Fitting a nanobody to a charged face of TusB

How does a protein grip a surface crowded with charges, when water already serves those charges so well? That is the problem on TusB, a sulfurtransferase complex subunit from Marinobacter, where our site mixes many carboxylates with several arginines and a few hydrophobic side chains. Every structure and outcome here is a computed prediction, with no experiment behind it.

The target is: MTSSAVNGKTLPTLHLLNKPPSHPRFRDCLGAVANEDSLLLMESAVIALPDATLALPANTRALRHDCLARGLDEDTQEDVELIDIRGMVELTDRFPRVVSW

The starting nanobody is: QLQLVESGGGLVQAGGSLRLSCTASGRIYSMGWFRQGPGKEREFVASISGSEGNTYYADSVKGRFTISRDNAKNTLYLQMNSLKSEDTAVYYCAKAKVTYPSGYEFTEDDASVWGKGTRVTVSS

Computed backbone of the complex, before any changes:
């Protein structure tokens, strides 16, 4: 007996994205982010922040350490919330599902 | 560059109330209030987290102070009720370098921008 698909919406999901915009999974991730979801940019993914051609979801965050390593900070990226590792742990605790891309 | 300007300080009797404002020149996310009393080091008072707006309070002010934010006006508030002489201090608003989903106590090193401060004096 196979279990039925869950009826209705998927649970709110935190998407962890560490691929750069040039990687196919970057686009796949952005296409999967729903209104109730959150997106966390990590590692090379943070280079999407200064790219005006990319439309990022409104609830996008980024790891500050990865931003600093690439010349980005809270002053250059005023429209995106930056978090540290502690903030990432707290964010993962708030979502019933976490998906890594 | 983000600028922060506090206002609303003044002289008030013990048991009274004051409302402090911190007007920012741009968008604000995670913010906090600190204070420095006479002869003391600056100490954390309250914070409000980024998009979620969750709050956190120092034990000494919990139940008496309320932090809030009006994003449309880029303004942070501190409502101070049941004031005590121990609340006498210069109050500073600060922008955090990082945000958290929950509120948290952040240190002076966690702040990237500070206001100039507004003085609150609580008389007996």
């Amino acid at each position: 007996m196979t279990s039925s698909a869950v009826n209705g919406k998927t649970l709110p999901t935190l998407h962890l994205l560490n691929k750069p915009p040039s990687h196919p999974r970057f686009r796949d991730c952005l296409g999967a982010v729903a209104n109730e979801d959150s997106l966390l940019l990590m590692e090379s993914a943070v280079i999407a922040l200064p790219d005006a051609t990319l439309a990022l979801p409104a609830n996008t965050r980024a790891l500050r350490h990865d931003c600093l390593a690439r010349g980005l900070d809270e002053d250059t990226q005023e429209d995106v919330e930056l978090i540290d590792i502690r903030g990432m742990v707290e964010l993962t605790d708030r979502f019933p599902r976490v998906v890594s891309w | 560059q983000l600028q922060l300007v506090e206002s609303g300080g003044g002289l008030v009797q013990a048991g009274g109330s004051l409302r402090l404002s911190c007007t920012a020149s741009g968008r604000i996310y995670s913010m906090g209030w600190f204070r420095q009393g006479p002869g003391k080091e600056r100490e954390f008072v309250a914070s409000i987290s980024g998009s979620e707006g969750n709050t956190y309070y120092a034990d000494s002010v919990k139940g008496r102070f309320t932090i809030s934010r009006d994003n449309a006006k880029n303004t942070l508030y501190l409502q101070m009720n049941s004031l005590k002489s121990e609340d006498t201090a210069v109050y500073y608003c600060a922008k955090a370098k990082v945000t958290y989903p929950s509120g948290y106590e952040f240190t002076e090193d966690d702040a990237s921008v500070w206001g100039k401060g507004t003085r609150v004096t609580v008389s007996s």

We number each chain sequentially, without an antibody scheme. Each mutant is built on and compared with the template, meaning the best design so far.

Consider lysine 97 to asparagine. The binder's lysine lies against the target's Glu74 and Arg64, close to the arginine's like charge. Predicted affinity falls sharply, and no reliable pose emerges. Perhaps the long side chain's packing outweighs the repulsion.

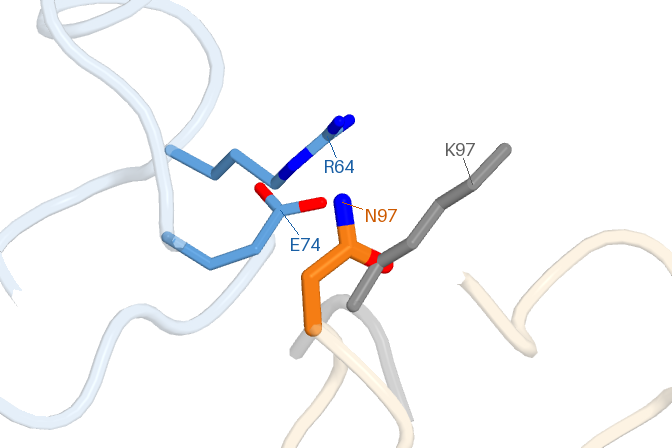
Lysine 97 to asparagine is overlaid on the template's pose, with the old side chain gray, the new one orange, and target Arg64 and Glu74 blue. Throughout, dashed lines are the polar contacts of just the one model drawn; the text follows the consensus of the predictions, so the two can differ.

Suppose we change glycine 50 to valine, where the glycine only grazes the target's Glu81. The complex is expected to be far less stable, and its geometry becomes uncertain. There may be no room for a branched side chain.

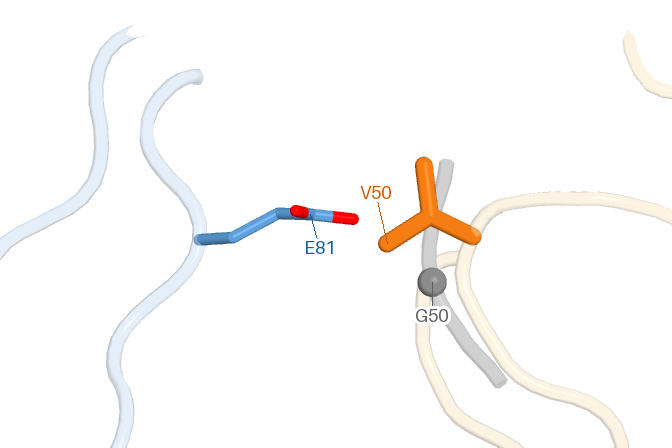
Glycine 50 to valine is overlaid on the template's pose beside target Glu81.

Next is proline 101 to asparagine. The proline rests on the target's helix at Gly87, Glu90, Leu91 and Arg94, and its backbone hydrogen-bonds to that arginine. This mutant is predicted to bind much less tightly, with no settled pose. The ring probably supplies both a nonpolar surface and a stiffer loop.

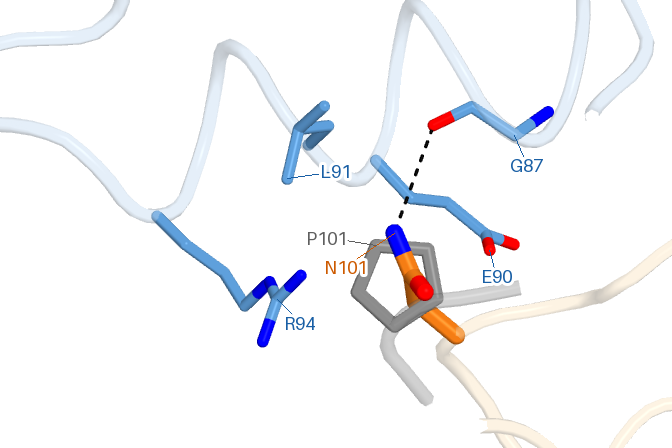
Proline 101 to asparagine appears with target Gly87, Glu90, Leu91 and Arg94.

Now take tyrosine 29 to threonine. The tyrosine lies along the target's Asp79 and Glu81 and hydrogen-bonds to the Asp79 backbone. The prediction suggests little change in affinity, so the template stays. Threonine keeps only the Glu81 packing. Elsewhere, binder Thr99 gains a hydrogen bond to target Glu81, while binder Pro101 loses its bond to target Arg94. The aromatic ring seems dispensable here.

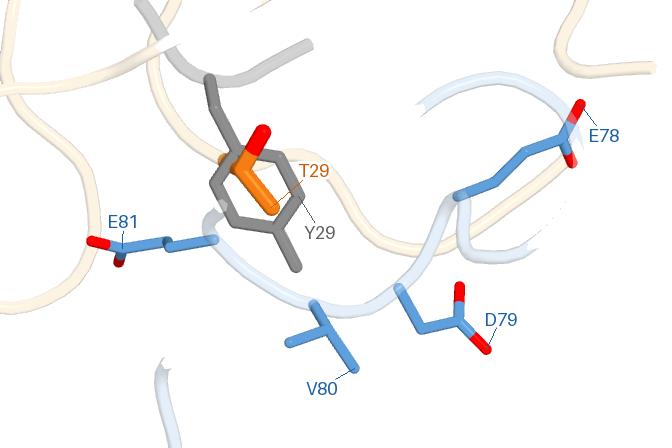
Tyrosine 29 to threonine appears with target Glu78, Asp79, Val80 and Glu81.

Consider instead tyrosine 29 to arginine, starting from those same contacts. Predicted affinity is about level, and again we keep the template. Arginine preserves the backbone hydrogen bond and forms a salt bridge with target Glu81, but gives up packing against Asp79. The gain and loss may roughly cancel.

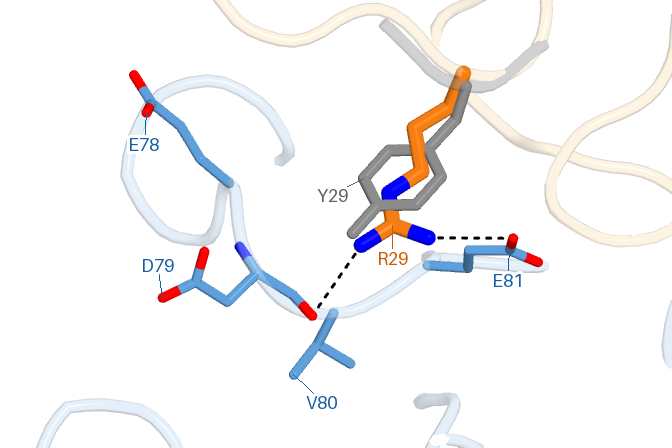
Tyrosine 29 to arginine is shown beside target residues Glu78 through Glu81.

Suppose the binder acquires both serine 51 to alanine and glutamate 52 to leucine. The serine hydrogen-bonds to target Glu81 through side chain and backbone. The glutamate, though near that same acid, pairs with target Arg61. The modelled complex is far less stable, with no dependable arrangement. Removing two polar partners is a plausible cause, but we cannot divide the blame.

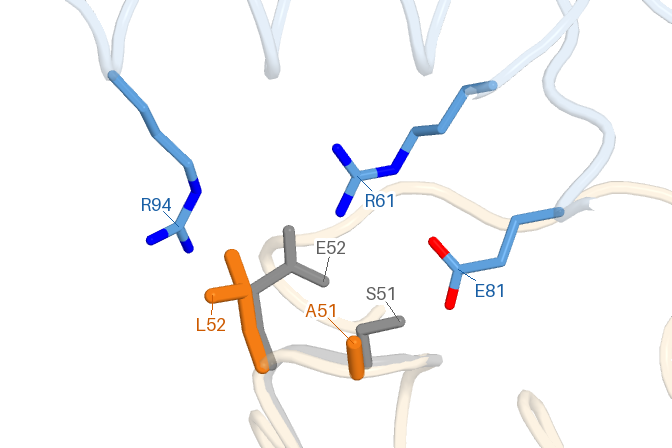
Serine 51 to alanine and glutamate 52 to leucine are overlaid on the template's pose near target Arg61, Glu81 and Arg94.

We turn to threonine 99 to methionine. The threonine touches target Glu81 and makes a backbone-to-backbone hydrogen bond with target Leu82. This mutant is predicted to bind less tightly, and its placement is unclear. Threonine's branching favors an extended backbone, which may help align that bond.

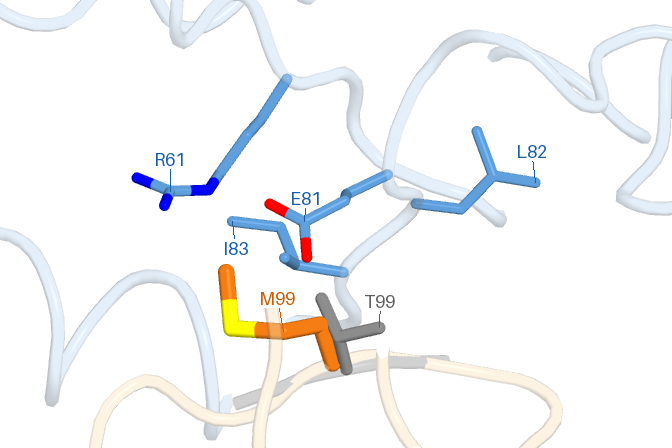
Threonine 99 to methionine appears with target Arg61, Glu81, Leu82 and Ile83.

With serine 102 to phenylalanine, we replace a hydrogen-bond partner of the target's Glu90. The prediction points to a loss of affinity and offers no trustworthy pose. A bulky nonpolar ring is probably a poor neighbor for that carboxylate.

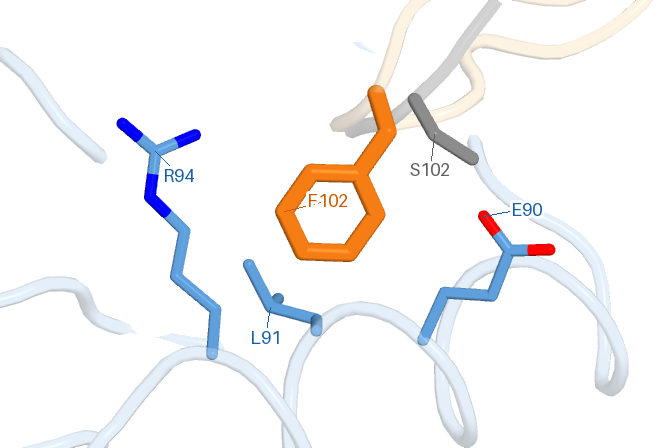
Serine 102 to phenylalanine is shown with target Glu90, Leu91 and Arg94.

Consider tyrosine 100 to histidine together with serine 102 to aspartate. On the target, the tyrosine hydrogen-bonds to Asp84 and touches Arg86, Gly87 and Glu90, while the serine bonds to Glu90. Predicted affinity rises, and this mutant becomes the template.

Histidine keeps the tyrosine's contacts except Gly87. Aspartate forms a salt bridge with target Arg94 and a backbone hydrogen bond to Glu90, despite their like charges. Binder Tyr29 also picks up target Val80. The salt bridge is an attractive explanation, but neither substitution is tested alone.

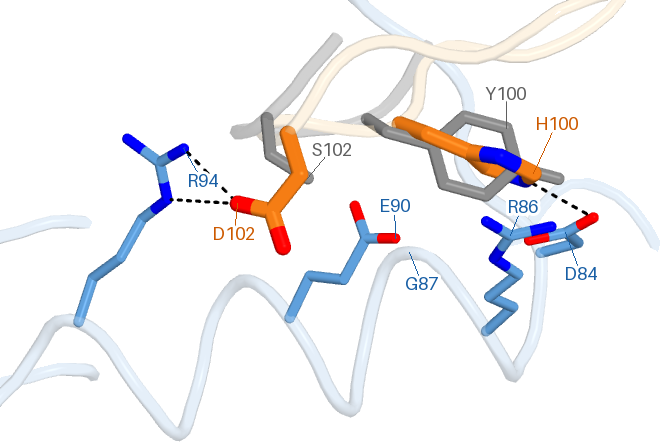
Tyrosine 100 to histidine and serine 102 to aspartate appear with target Asp84, Arg86, Gly87, Glu90 and Arg94.

Suppose we repeat tyrosine 29 to arginine, now that the tyrosine touches target Val80 as well as Asp79 and Glu81. The complex is expected to be less stable. Arginine again makes its backbone hydrogen bond and salt bridge, but packs only against Glu81. With the Val80 contact also to lose, the earlier even trade may have become a costly one.

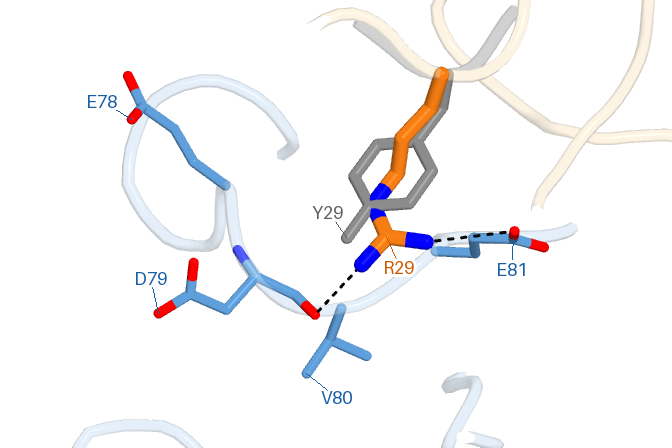
Tyrosine 29 to arginine appears with target Glu78, Asp79, Val80 and Glu81.

Next comes valine 98 to tyrosine, at a position nestled against the target's Arg64, Ile83 and Asp84. Predicted binding is much weaker, and the mutant cannot be placed with confidence. The large ring probably crowds a spot that suits a compact side chain.

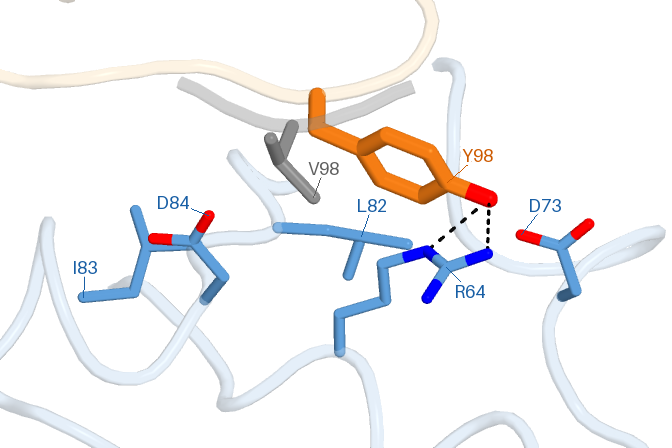
Valine 98 to tyrosine is shown among target Arg64, Asp73, Leu82, Ile83 and Asp84.

Now pair glutamate 52 to aspartate with serine 112 to asparagine. The glutamate bridges to target Arg61, and the serine touches target Glu74. The prediction signals a large affinity loss and leaves the pose unresolved. A shorter acid may miss the arginine, or asparagine may fit poorly; this pair cannot tell us which.

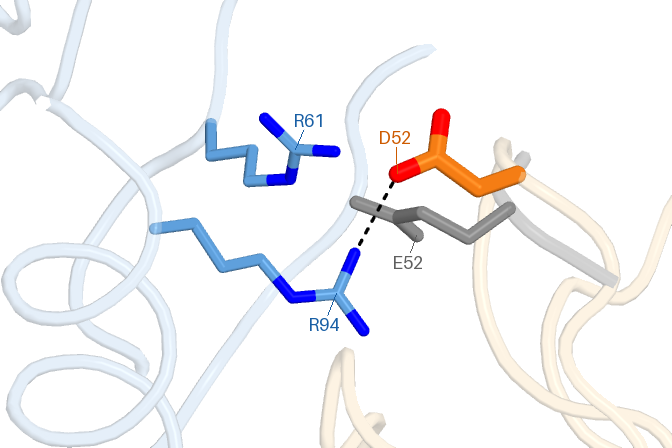
Glutamate 52 to aspartate appears with target Arg61 and Arg94.

Consider histidine 100 to asparagine. The histidine hydrogen-bonds to the target's Asp84 and leans on its Arg86 and Glu90. Predicted affinity rises greatly, and we carry this substitution forward.

Asparagine bonds to both the side chain and the backbone of target Asp84, and sits against Gly87. Binder Thr99 adds a hydrogen bond to the target's Leu82 backbone. Meanwhile, binder Tyr29 and Val98 let go of target Val80 and Arg64, respectively, and binder Pro101 loses its hydrogen bond to target Arg94. The smaller residue may let the loop meet the target's backbone well enough to outweigh those losses.

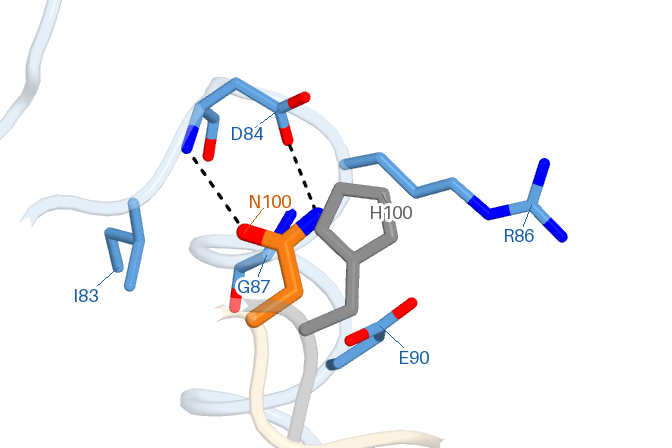
Histidine 100 to asparagine appears with target Ile83, Asp84, Arg86, Gly87 and Glu90.

Suppose we combine valine 98 to leucine with aspartate 102 to tyrosine. The valine contacts target Ile83 and Asp84, while the aspartate engages target Glu90 and Arg94. The modelled complex is far less stable and has no clear pose. Both substitutions add bulk and one removes a salt bridge, so either could be responsible.

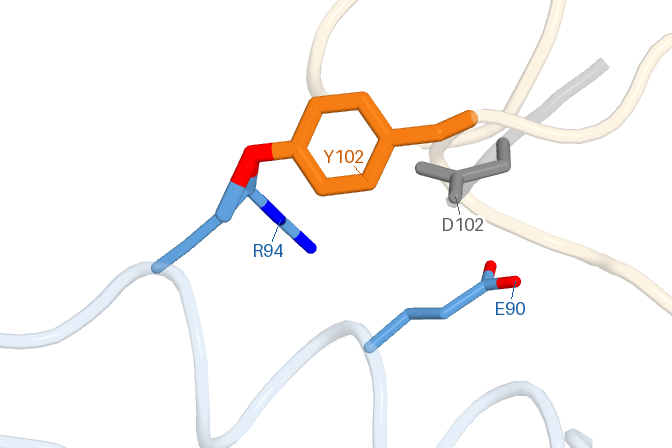
Aspartate 102 to tyrosine is shown beside target Glu90 and Arg94.

With asparagine 100 to phenylalanine, we replace the residue that bonds twice to target Asp84. This mutant is predicted to bind much less tightly. Phenylalanine merely brushes target Glu90. Binder Val98 gains packing against target Arg64 and Leu82, and binder Tyr104 bonds to target Arg86, but binder Pro101 and Ser112 lose target Arg94 and Glu74, respectively. Tyrosine, histidine and asparagine can all hydrogen-bond to Asp84, and phenylalanine's side chain cannot, which likely explains the drop.

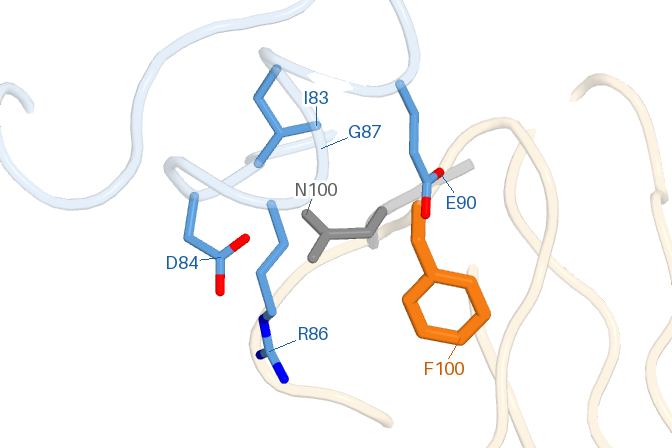
Asparagine 100 to phenylalanine appears with target Ile83, Asp84, Arg86, Gly87 and Glu90.

Take proline 101 to lysine, where the proline still rests on the target's Gly87, Glu90, Leu91 and Arg94. The prediction indicates a steep affinity loss, with no convincing pose. As with asparagine here, losing the ring's shape and rigidity is the likely cost.

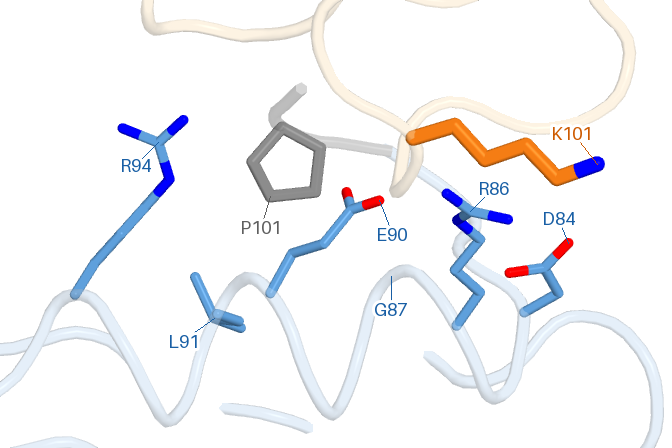
Proline 101 to lysine is overlaid on the template's pose near target Asp84, Arg86, Gly87, Glu90, Leu91 and Arg94.

Consider phenylalanine 106 to methionine, at a position with no consistent target contact. Predicted affinity is raised, and the mutant becomes the template. Methionine makes no lasting contact either, so the contacts do not explain this gain.

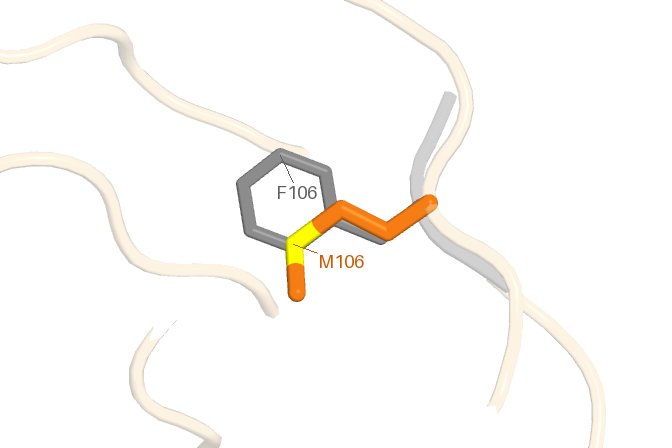
Phenylalanine 106 to methionine is shown with no target residue close enough to draw.

That mutant is the best of the series, with predicted binding far stronger than at the start. It carries tyrosine 100 to asparagine, serine 102 to aspartate and phenylalanine 106 to methionine. Its confidently modelled interface also has binder Gln1 hydrogen-bonding to target Asp75, and binder Lys95 pairing with that aspartate while bonding to the target's Glu74 backbone.

Its sequence is: QLQLVESGGGLVQAGGSLRLSCTASGRIYSMGWFRQGPGKEREFVASISGSEGNTYYADSVKGRFTISRDNAKNTLYLQMNSLKSEDTAVYYCAKAKVTNPDGYEMTEDDASVWGKGTRVTVSS

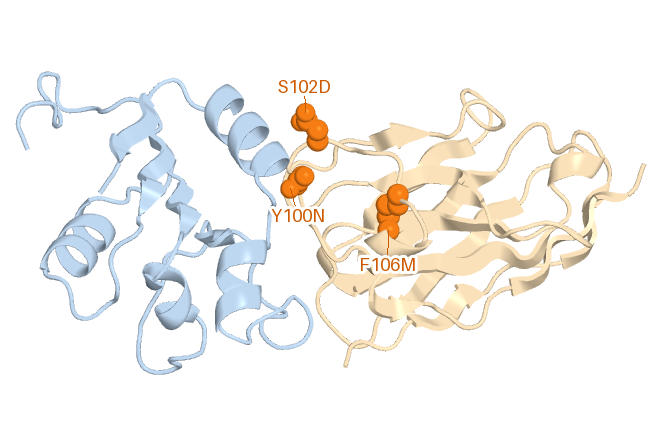
The whole final complex shows the target in pale blue, the binder in pale orange, and side chains that differ from the start as orange spheres.

So what does this target want? The predictions favor a closely fitted run of binder residues from 98 to 102. Compact Val98 lies against target Ile83, Thr99 pairs with the target's Leu82 backbone, and small, polar Asn100 bonds twice to target Asp84. Rigid Pro101 rests on the helix, followed by a small polar residue, here an aspartate that reaches target Arg94.

Around that core, the predictions favor keeping the binder's Gly50 and Lys97 and, on the evidence of paired substitutions only, Ser51 and Glu52. Position 29 is more forgiving, though neither alternative beats tyrosine, and methionine is preferred at 106. They advise against added bulk at 50, 98 or 99, phenylalanine at 100 or 102, and replacing the proline at 101.